Sixteen Questions at the Surface of SdhEHow does a small protein hold on to a surface that is greasy in one place and polar in the next? That is the chemical problem posed by the FAD assembly factor SdhE from Candidatus Endolissoclinum faulkneri, a member of a family that helps attach FAD to succinate dehydrogenase. The site is mostly helical, with loops at its edge. Methionine, leucine, valine and phenylalanine side chains offer oily surface, while serine, glutamine, lysine and exposed backbone ask for hydrogen bonds or charge. The binder is a nanobody, which reaches its target mainly through three loops, CDR1, CDR2 and CDR3. Structures and outcomes alike are computed from modelled interfaces, and nothing here has been measured in an experiment.

Target sequence: MTKALEARKKQLRYRSTHTGSKDTELILGQFANKHLESLGESDLDKYEHLLNIEHNLLYRLITNKKIPDKELDTSVLQMLRMLTLNCIK

Starting binder sequence: QVQLQESGGGLVQAGGSLRLSCAASGSISNLLAMGWYRQAPGKLRELVAAILDTGIARYADSVKGRFTISRDNAKNTVYLQMNSLKAEDTAVYYCNAVVLIRGRLESYWGQGTQVTVSS

Computed backbone of the complex, before any changes:
């Protein structure tokens, strides 16, 4: 793993726990802790895209309260949804 | 690279039961999660049940207490036991699997199986 890739994963891990709401930080933090280290750049791009969208929309997407647009309906989002289904009231 | 085949759908009276199966084949060594979605005509597709590689099962509120997801690792098959069926459970049910292959998360879908609950 290159130093650039390690630095990117470290930054994404930090962002996963600093999203601006407790519920999204819990969900994203658990995902990052379990999976982020093993992801390749393509999935890191998908994950970063999700972190870049508006926080309320992100929350609704990962908690199964909104159907994603085609570009957001990725394997990363699908894993997040299964990981968190009905975990947060 | 992964193929999912649903079976077990059909017509059943309200209050009845059905058991859906989803058999996975192909490159499945790192299966992280499997779940069931459903979509009724004119409605949005919804995730109703999921089972993680740890064995933890999760359910949408609309099916909790009535549906049970389980996994047979020897057969790479996931089951959805649906009890106390209601008319609102009528939908096409889709199996979805998320697999980690060489650092990539891959998602696979079955073709769906119809469940129809008559009153």
């Amino acid at each position: 793993m290159t130093k650039a890739l390690e630095a990117r994963k470290k930054q994404l891990r930090y962002r996963s726990t600093h999203t601006g709401s407790k519920d999204t930080e819990l969900i994203l933090g658990q995902f990052a802790n379990k999976h982020l280290e093993s992801l390749g750049e393509s999935d890191l791009d998908k994950y970063e895209h999700l972190l870049n969208i508006e926080h309320n929309l992100l929350y609704r997407l990962i908690t199964n309260k909104k159907i994603p647009d085609k570009e957001l309906d990725t394997s990363v989002l699908q894993m997040l949804r299964m990981l968190t289904l009905n975990c947060i009231k | 690279q992964v193929q999912l085949q649903e079976s077990g759908g059909g017509l059943v009276q309200a209050g009845g039961s059905l058991r859906l199966s989803c058999a996975a084949s192909g490159s499945i060594s790192n299966l992280l999660a499997m779940g069931w979605y459903r979509q009724a005509p004119g409605k949005l597709r919804e995730l109703v049940a999921a089972i993680l590689d740890t064995g933890i099962a999760r359910y949408a509120d609309s099916v909790k207490g009535r549906f049970t997801i389980s996994r047979d690792n020897a057969k790479n098959t996931v089951y959805l036991q649906m009890n106390s069926l209601k008319a609102e459970d009528t939908a096409v049910y889709y199996c979805n699997a998320v697999v980690l292959i060489r650092g990539r998360l891959e998602s696979y879908w079955g073709q769906g199986t119809q469940v129809t609950v008559s009153s």

Residues are numbered sequentially along each chain. Each trial alters the incumbent, the best design so far, and replaces it only if the prediction improves.

Problem: Tell me whether L52->W, in the binder's CDR2, leaves it binding the target better or worse than the incumbent.

Solution: Much worse, by prediction, so the incumbent stays. The binder's L52 packs against target L83. With W52 the model finds no placement it can trust. Tryptophan is far larger than leucine, and the likely reason is that the space here cannot take it.

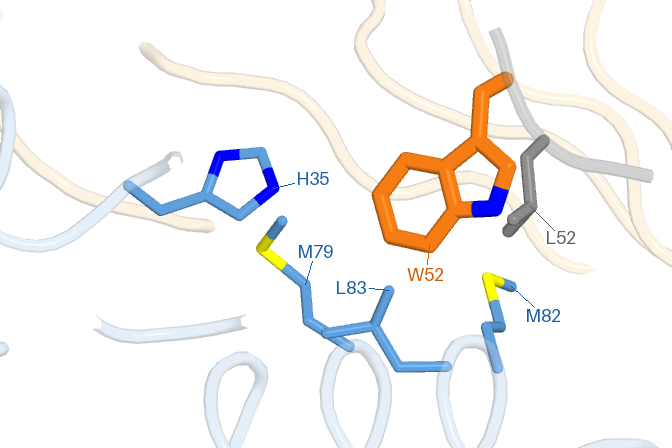
L52->W in close-up, with the old side chain gray, the new one orange and target residues H35, M79, M82 and L83 blue. These views use one predicted model apiece and draw its polar contacts as dashes; the discussion ignores those that don't recur across predictions.

Problem: Assess whether G35->I in CDR1 together with L100->Q in CDR3 damages binding to the target.

Solution: It does; binding is predicted to suffer badly, and the incumbent stays. Before the change, binder G35 only grazes target M82 and binder L100 only grazes target S38. Afterwards neither new residue has a dependable position. Isoleucine adds bulk where glycine had none, which may be the trouble, but the two mutations came together and neither can be blamed alone.

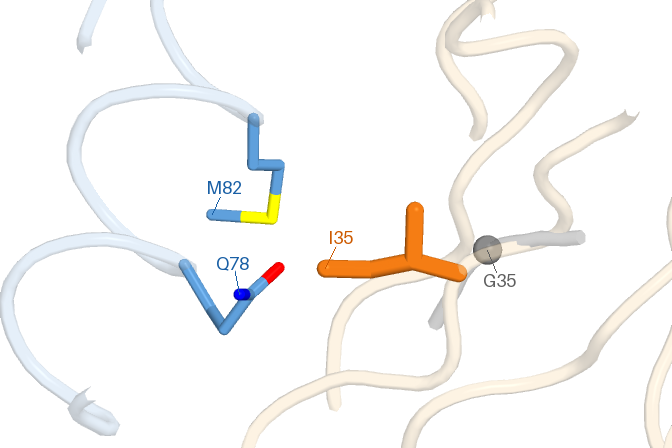
G35->I in close-up, with target residues Q78 and M82.

Problem: In what direction, if any, would A50->Y, in CDR2, move binding to the target?

Solution: Sharply downward, the prediction says, and the incumbent is kept. The binder's A50 is a small side chain resting on target M82. Y50 yields no reliable arrangement at the interface. Size is the plausible culprit, since tyrosine is much bigger than alanine.

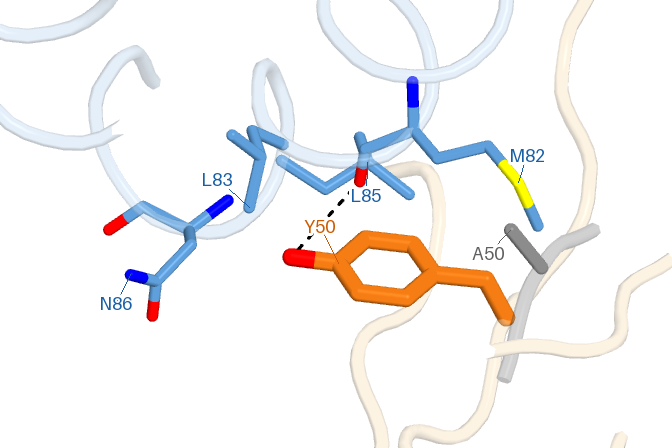
A50->Y in close-up, with target residues M82, L83, L85 and N86.

Problem: If A50->G went into the binder, at that same CDR2 position, would the complex with the target be more or less stable?

Solution: About equally stable, by prediction, so the incumbent stays. G50 gives up the packing on target M82 and merely brushes L85. Elsewhere, binder V98 loses its packing on target Q78, and binder L105 its packing on D43. The even result suggests that alanine's small contact contributes little.

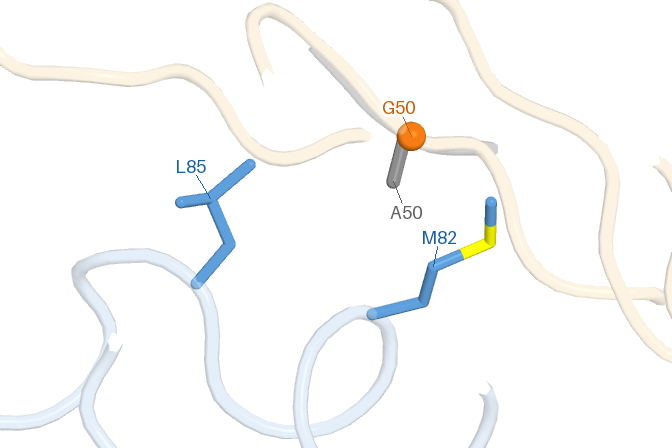
A50->G in close-up, with target residues M82 and L85.

Problem: Tell me whether R58->T, in CDR2, leaves the binder binding the target better or worse than the incumbent.

Solution: Worse, according to the model, and the incumbent stays. The side chain of binder R58 hydrogen-bonds to the backbone of target L83 and packs on L85 and C87. T58 packs on L85 and N86 but has no such hydrogen bond. Hydrogen bonds from binder Y59 and D61 to target N86 also go, as does V98's packing on Q78. The shorter side chain probably cannot replace what arginine supplied.

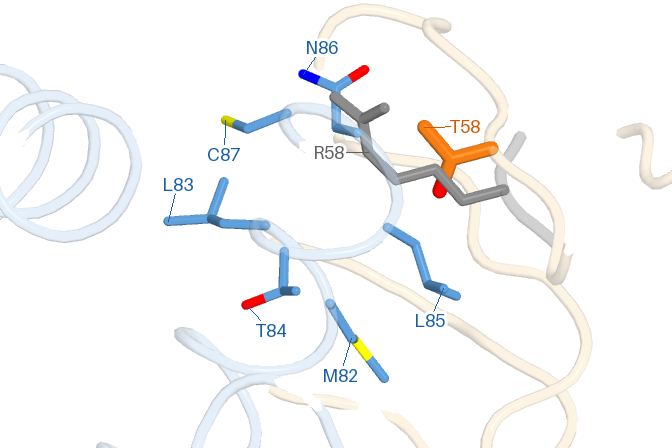
R58->T in close-up, with target residues M82, L83, T84, L85, N86 and C87.

Problem: Assess whether A50->E in CDR2 together with L105->D in CDR3 damages binding to the target.

Solution: It does; a severe loss is predicted, and the incumbent stays. Binder L105 packs on target F31, L39, D43 and V76, while its backbone hydrogen-bonds to D43 and S75. Binder A50 packs on M82. With both acids in place, neither position is modelled with confidence. Putting negative charge against oily surface, and near the target's own acidic D43, is a likely cause, though the pair cannot be separated.

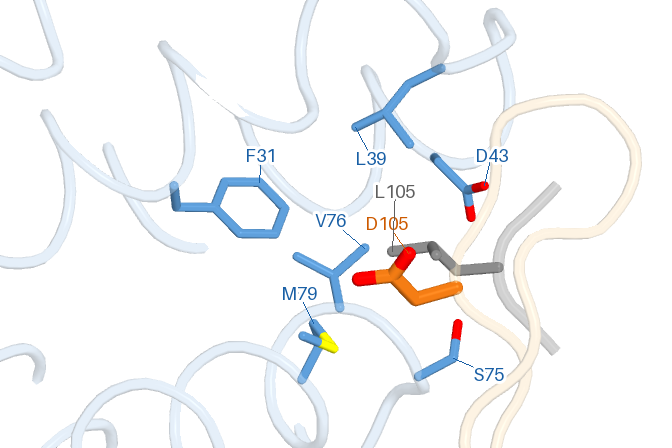
L105->D in close-up, laid onto the earlier design's pose, with target residues F31, L39, D43, S75, V76 and M79.

Problem: In what direction, if any, would E106->D, in CDR3, move binding to the target?

Solution: In no direction; predicted binding stays put, and so does the incumbent. Binder E106 just touches target S75, and D106 does the same. The one recorded loss is binder L105's packing on D43. Both side chains are acidic and differ only in length, so a small effect at such a light contact is unsurprising.

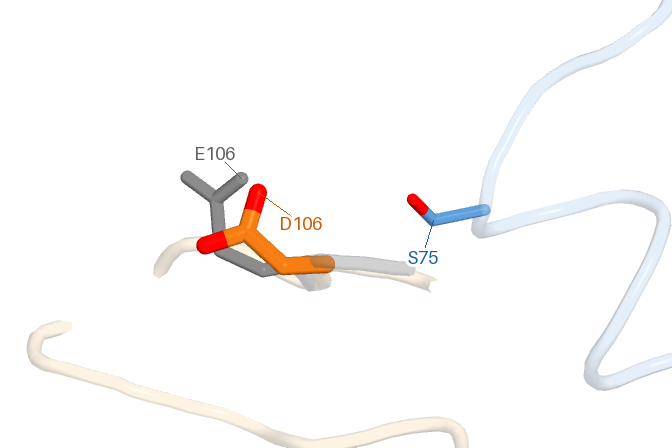
E106->D in close-up, with target residue S75.

Problem: If V98->A went into the binder, in CDR3, would the complex with the target be more or less stable?

Solution: Less stable, the prediction says, and the incumbent stays. Binder V98 packs on target Q78 and M79, whereas A98 only skims M79. Binder L105 picks up M79 but lets go of L39 and D43. Alanine has less oily surface to offer than valine, which probably accounts for the loss.

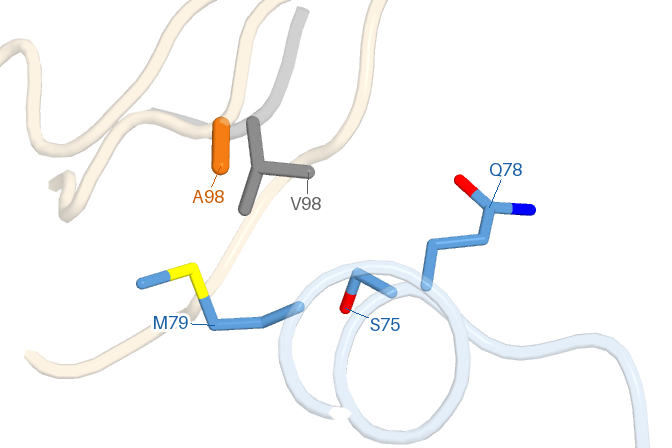
V98->A in close-up, with target residues S75, Q78 and M79.

Problem: Tell me whether R58->D, in CDR2, leaves the binder binding the target better or worse than the incumbent.

Solution: Neither; predicted binding looks about equal, and the incumbent stays. D58 loses arginine's hydrogen bond to the backbone of target L83, but packs on L85 and N86 and forms a salt bridge with target K89. Binder V98 gains packing on M82, and the backbone of S107 a hydrogen bond to S75. Binder Y59 and D61 lose their hydrogen bonds to N86. The new attraction between opposite charges may offset what is lost.

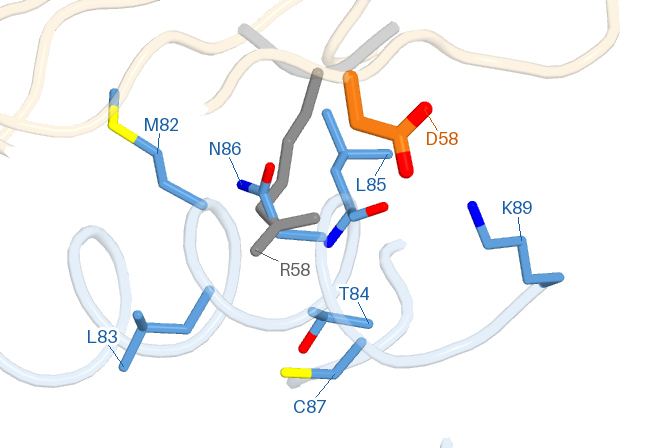
R58->D in close-up, with target residues M82, L83, T84, L85, N86, C87 and K89.

Problem: Assess whether Y59->F, in CDR2, damages binding to the target.

Solution: It doesn't; binding is predicted to be stable, and the incumbent stays. The hydrogen bond from binder Y59 to target N86 is made by the backbone, and F59 keeps it. Binder L52 also gains packing on M82. Phenylalanine lacks only tyrosine's hydroxyl, which therefore seems to matter little here.

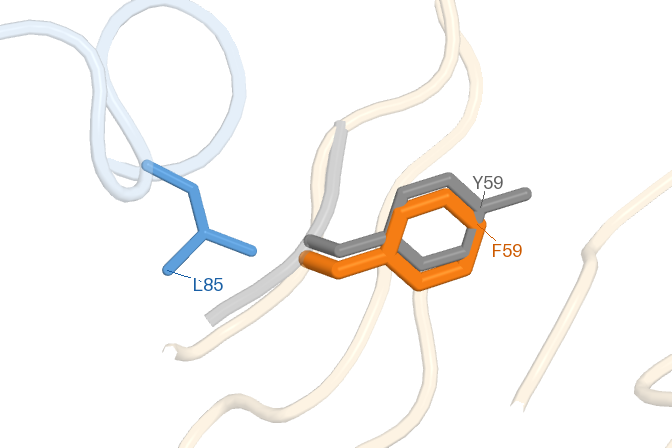
Y59->F in close-up, with target residue L85.

Problem: In what direction, if any, would L32->H in CDR1 together with Y59->W in CDR2 move binding to the target?

Solution: No clear direction; the prediction is level, and the incumbent stays. Binder L32 packs on target M79, and H32 packs on both M79 and H35. W59 keeps the backbone hydrogen bond to N86. Binder L52 gains M82, while V98 loses Q78 and L105 loses D43. The pair is tolerated, but an opposing effect from each mutation cannot be ruled out.

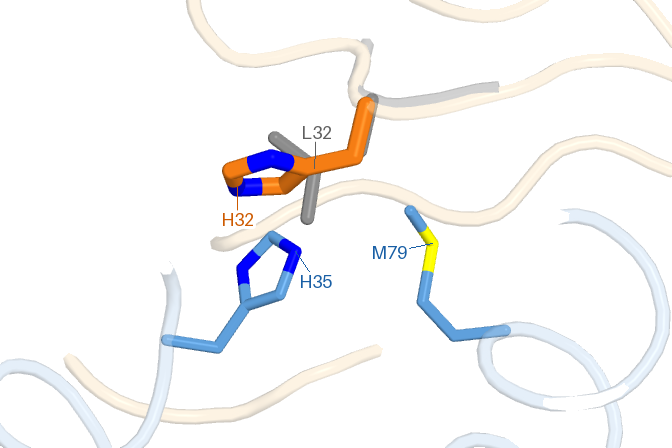
L32->H in close-up, with target residues H35 and M79.

Problem: If R58->E went into the binder, in CDR2, would the complex with the target be more or less stable?

Solution: Far less stable, by prediction, so the incumbent stays. Arginine's hydrogen bond to the backbone of target L83 and its packing on L85 and C87 have no trustworthy counterpart in the model of E58. Glutamate carries the same charge as the aspartate that held level here, so charge alone cannot be the reason, and the contacts do not supply another.

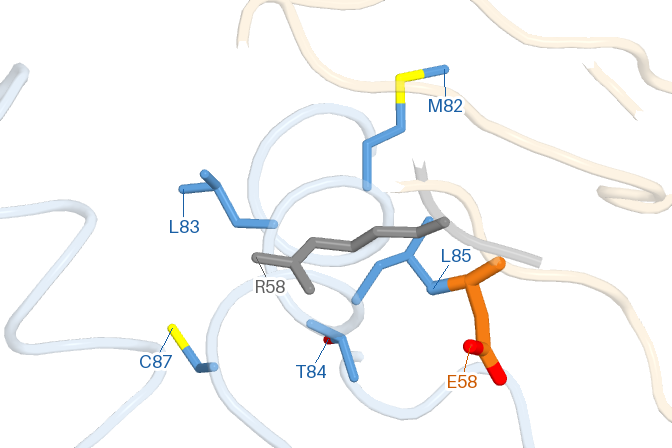
R58->E in close-up, with target residues M82, L83, T84, L85 and C87.

Problem: Tell me whether R58->Y, in CDR2, leaves the binder binding the target better or worse than the incumbent.

Solution: Worse, the model predicts, and the incumbent stays. Y58 packs on target L85 and N86 and hydrogen-bonds to N86, in place of arginine's link to the backbone of L83. Binder V98 gains M82, but three other binder residues lose packing: A33 on M82, L47 on R81 and L52 on L83. The new local contacts apparently do not pay for those losses.

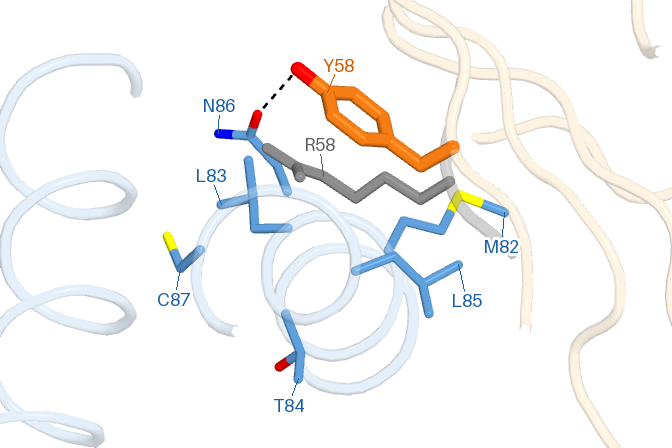
R58->Y in close-up, with target residues M82, L83, T84, L85, N86 and C87.

Problem: Assess whether L52->F, in CDR2, damages binding to the target.

Solution: It doesn't; binding is predicted to improve, and this design becomes the incumbent. Where binder L52 packs on target L83 alone, F52 packs on M79, M82 and L83. Binder N96 gains a hydrogen bond to Q78, and V98 gains packing on M82. In exchange, L32 loses M79, A33 loses M82 and L47 loses R81. A flat aromatic ring with more oily surface than leucine probably suits these methionines.

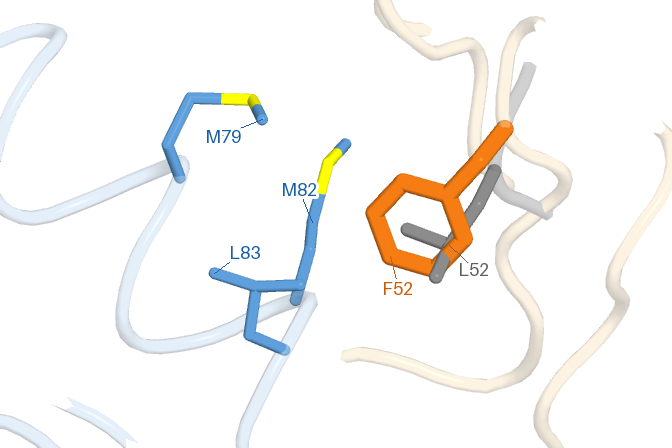
L52->F in close-up, with target residues M79, M82 and L83.

Problem: In what direction, if any, would R58->I, in CDR2, move binding to the target, now that F52 is in place?

Solution: Steeply downward, by prediction, and the incumbent with F52 stays. In this incumbent, binder R58 packs on target L85. I58 has no position the model can vouch for. Isoleucine is oily and cannot offer arginine's charge or hydrogen bonding, which may matter, but the contacts leave the size of the drop unexplained.

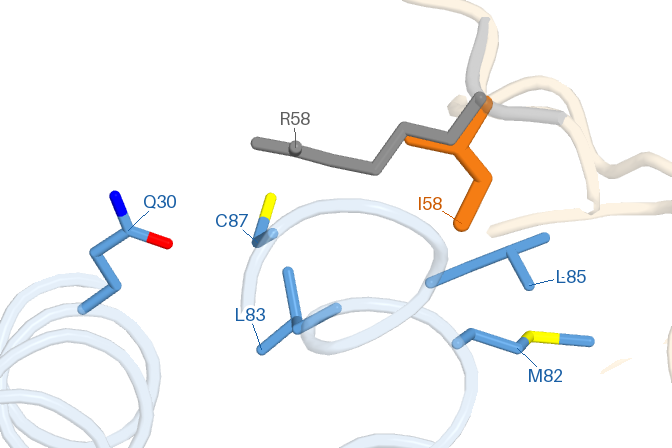
R58->I in close-up, laid onto the earlier design's pose, with target residues Q30, M82, L83, L85 and C87.

Problem: If I28->T in CDR1 and V98->I in CDR3 went into the binder together, would the complex with the target be more or less stable?

Solution: More stable, the prediction says, and the pair joins F52 in a new incumbent. Binder V98 packs on target M79 and M82, and I98 packs on those two and Q78. Position 28 has no steady contact with the target before or after. The extra oily surface of isoleucine is the likelier source of the gain, but the two mutations were not tried apart.

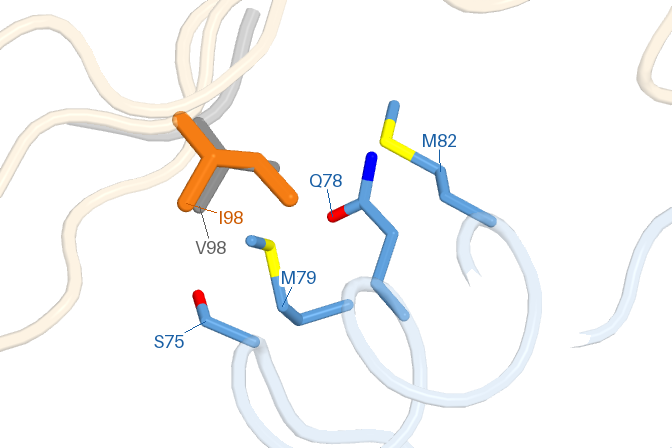
V98->I in close-up, with target residues S75, Q78, M79 and M82.

That incumbent is the overall best, predicted to bind far better than the starting design. It carries L52->F, I28->T and V98->I.

Final binder sequence: QVQLQESGGGLVQAGGSLRLSCAASGSTSNLLAMGWYRQAPGKLRELVAAIFDTGIARYADSVKGRFTISRDNAKNTVYLQMNSLKAEDTAVYYCNAIVLIRGRLESYWGQGTQVTVSS

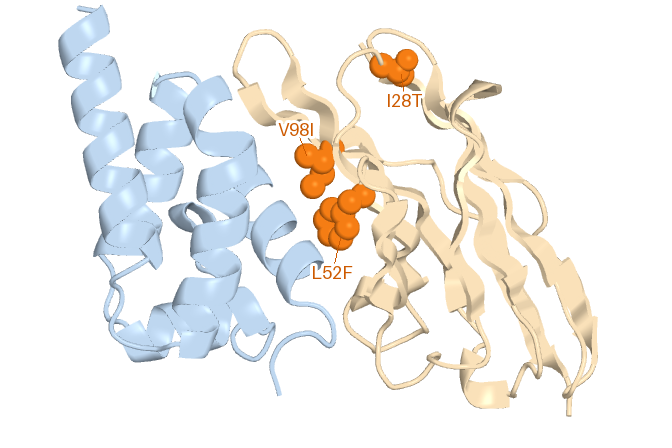
The whole final complex, with the target pale blue, the binder pale orange and the side chains that differ from the start shown as orange spheres.

What, then, does this target want from a binder? The predictions favor oily side chains of the right size over the helical patch of M79, M82 and L83. At binder position 52, phenylalanine is favored over leucine, and tryptophan is to be avoided. At 98, a branched oily side chain is favored: alanine is predicted to be worse than valine, and isoleucine appears in the best design, though it arrived with I28->T. Position 50 wants to stay small, since alanine and glycine come out level and tyrosine far worse.

Leucine at 105 fills an oily pocket around target F31, L39 and V76, and its backbone bonds to D43 and S75. Aspartate there is best avoided, with the caution that it was tried only alongside A50->E. At 58, arginine is the safest choice: aspartate holds level, threonine and tyrosine are predicted to be worse, and glutamate and isoleucine far worse. At 59 the backbone makes the bond to target N86, so phenylalanine serves as well as tyrosine.

Around this core, the final model keeps polar links worth preserving: binder N96 and S107 to target Q78, D61 to N86, D53 to K34 through a salt bridge, and the backbone of G103 to that of G40. None of these five was mutated, so their worth is inferred from the model alone.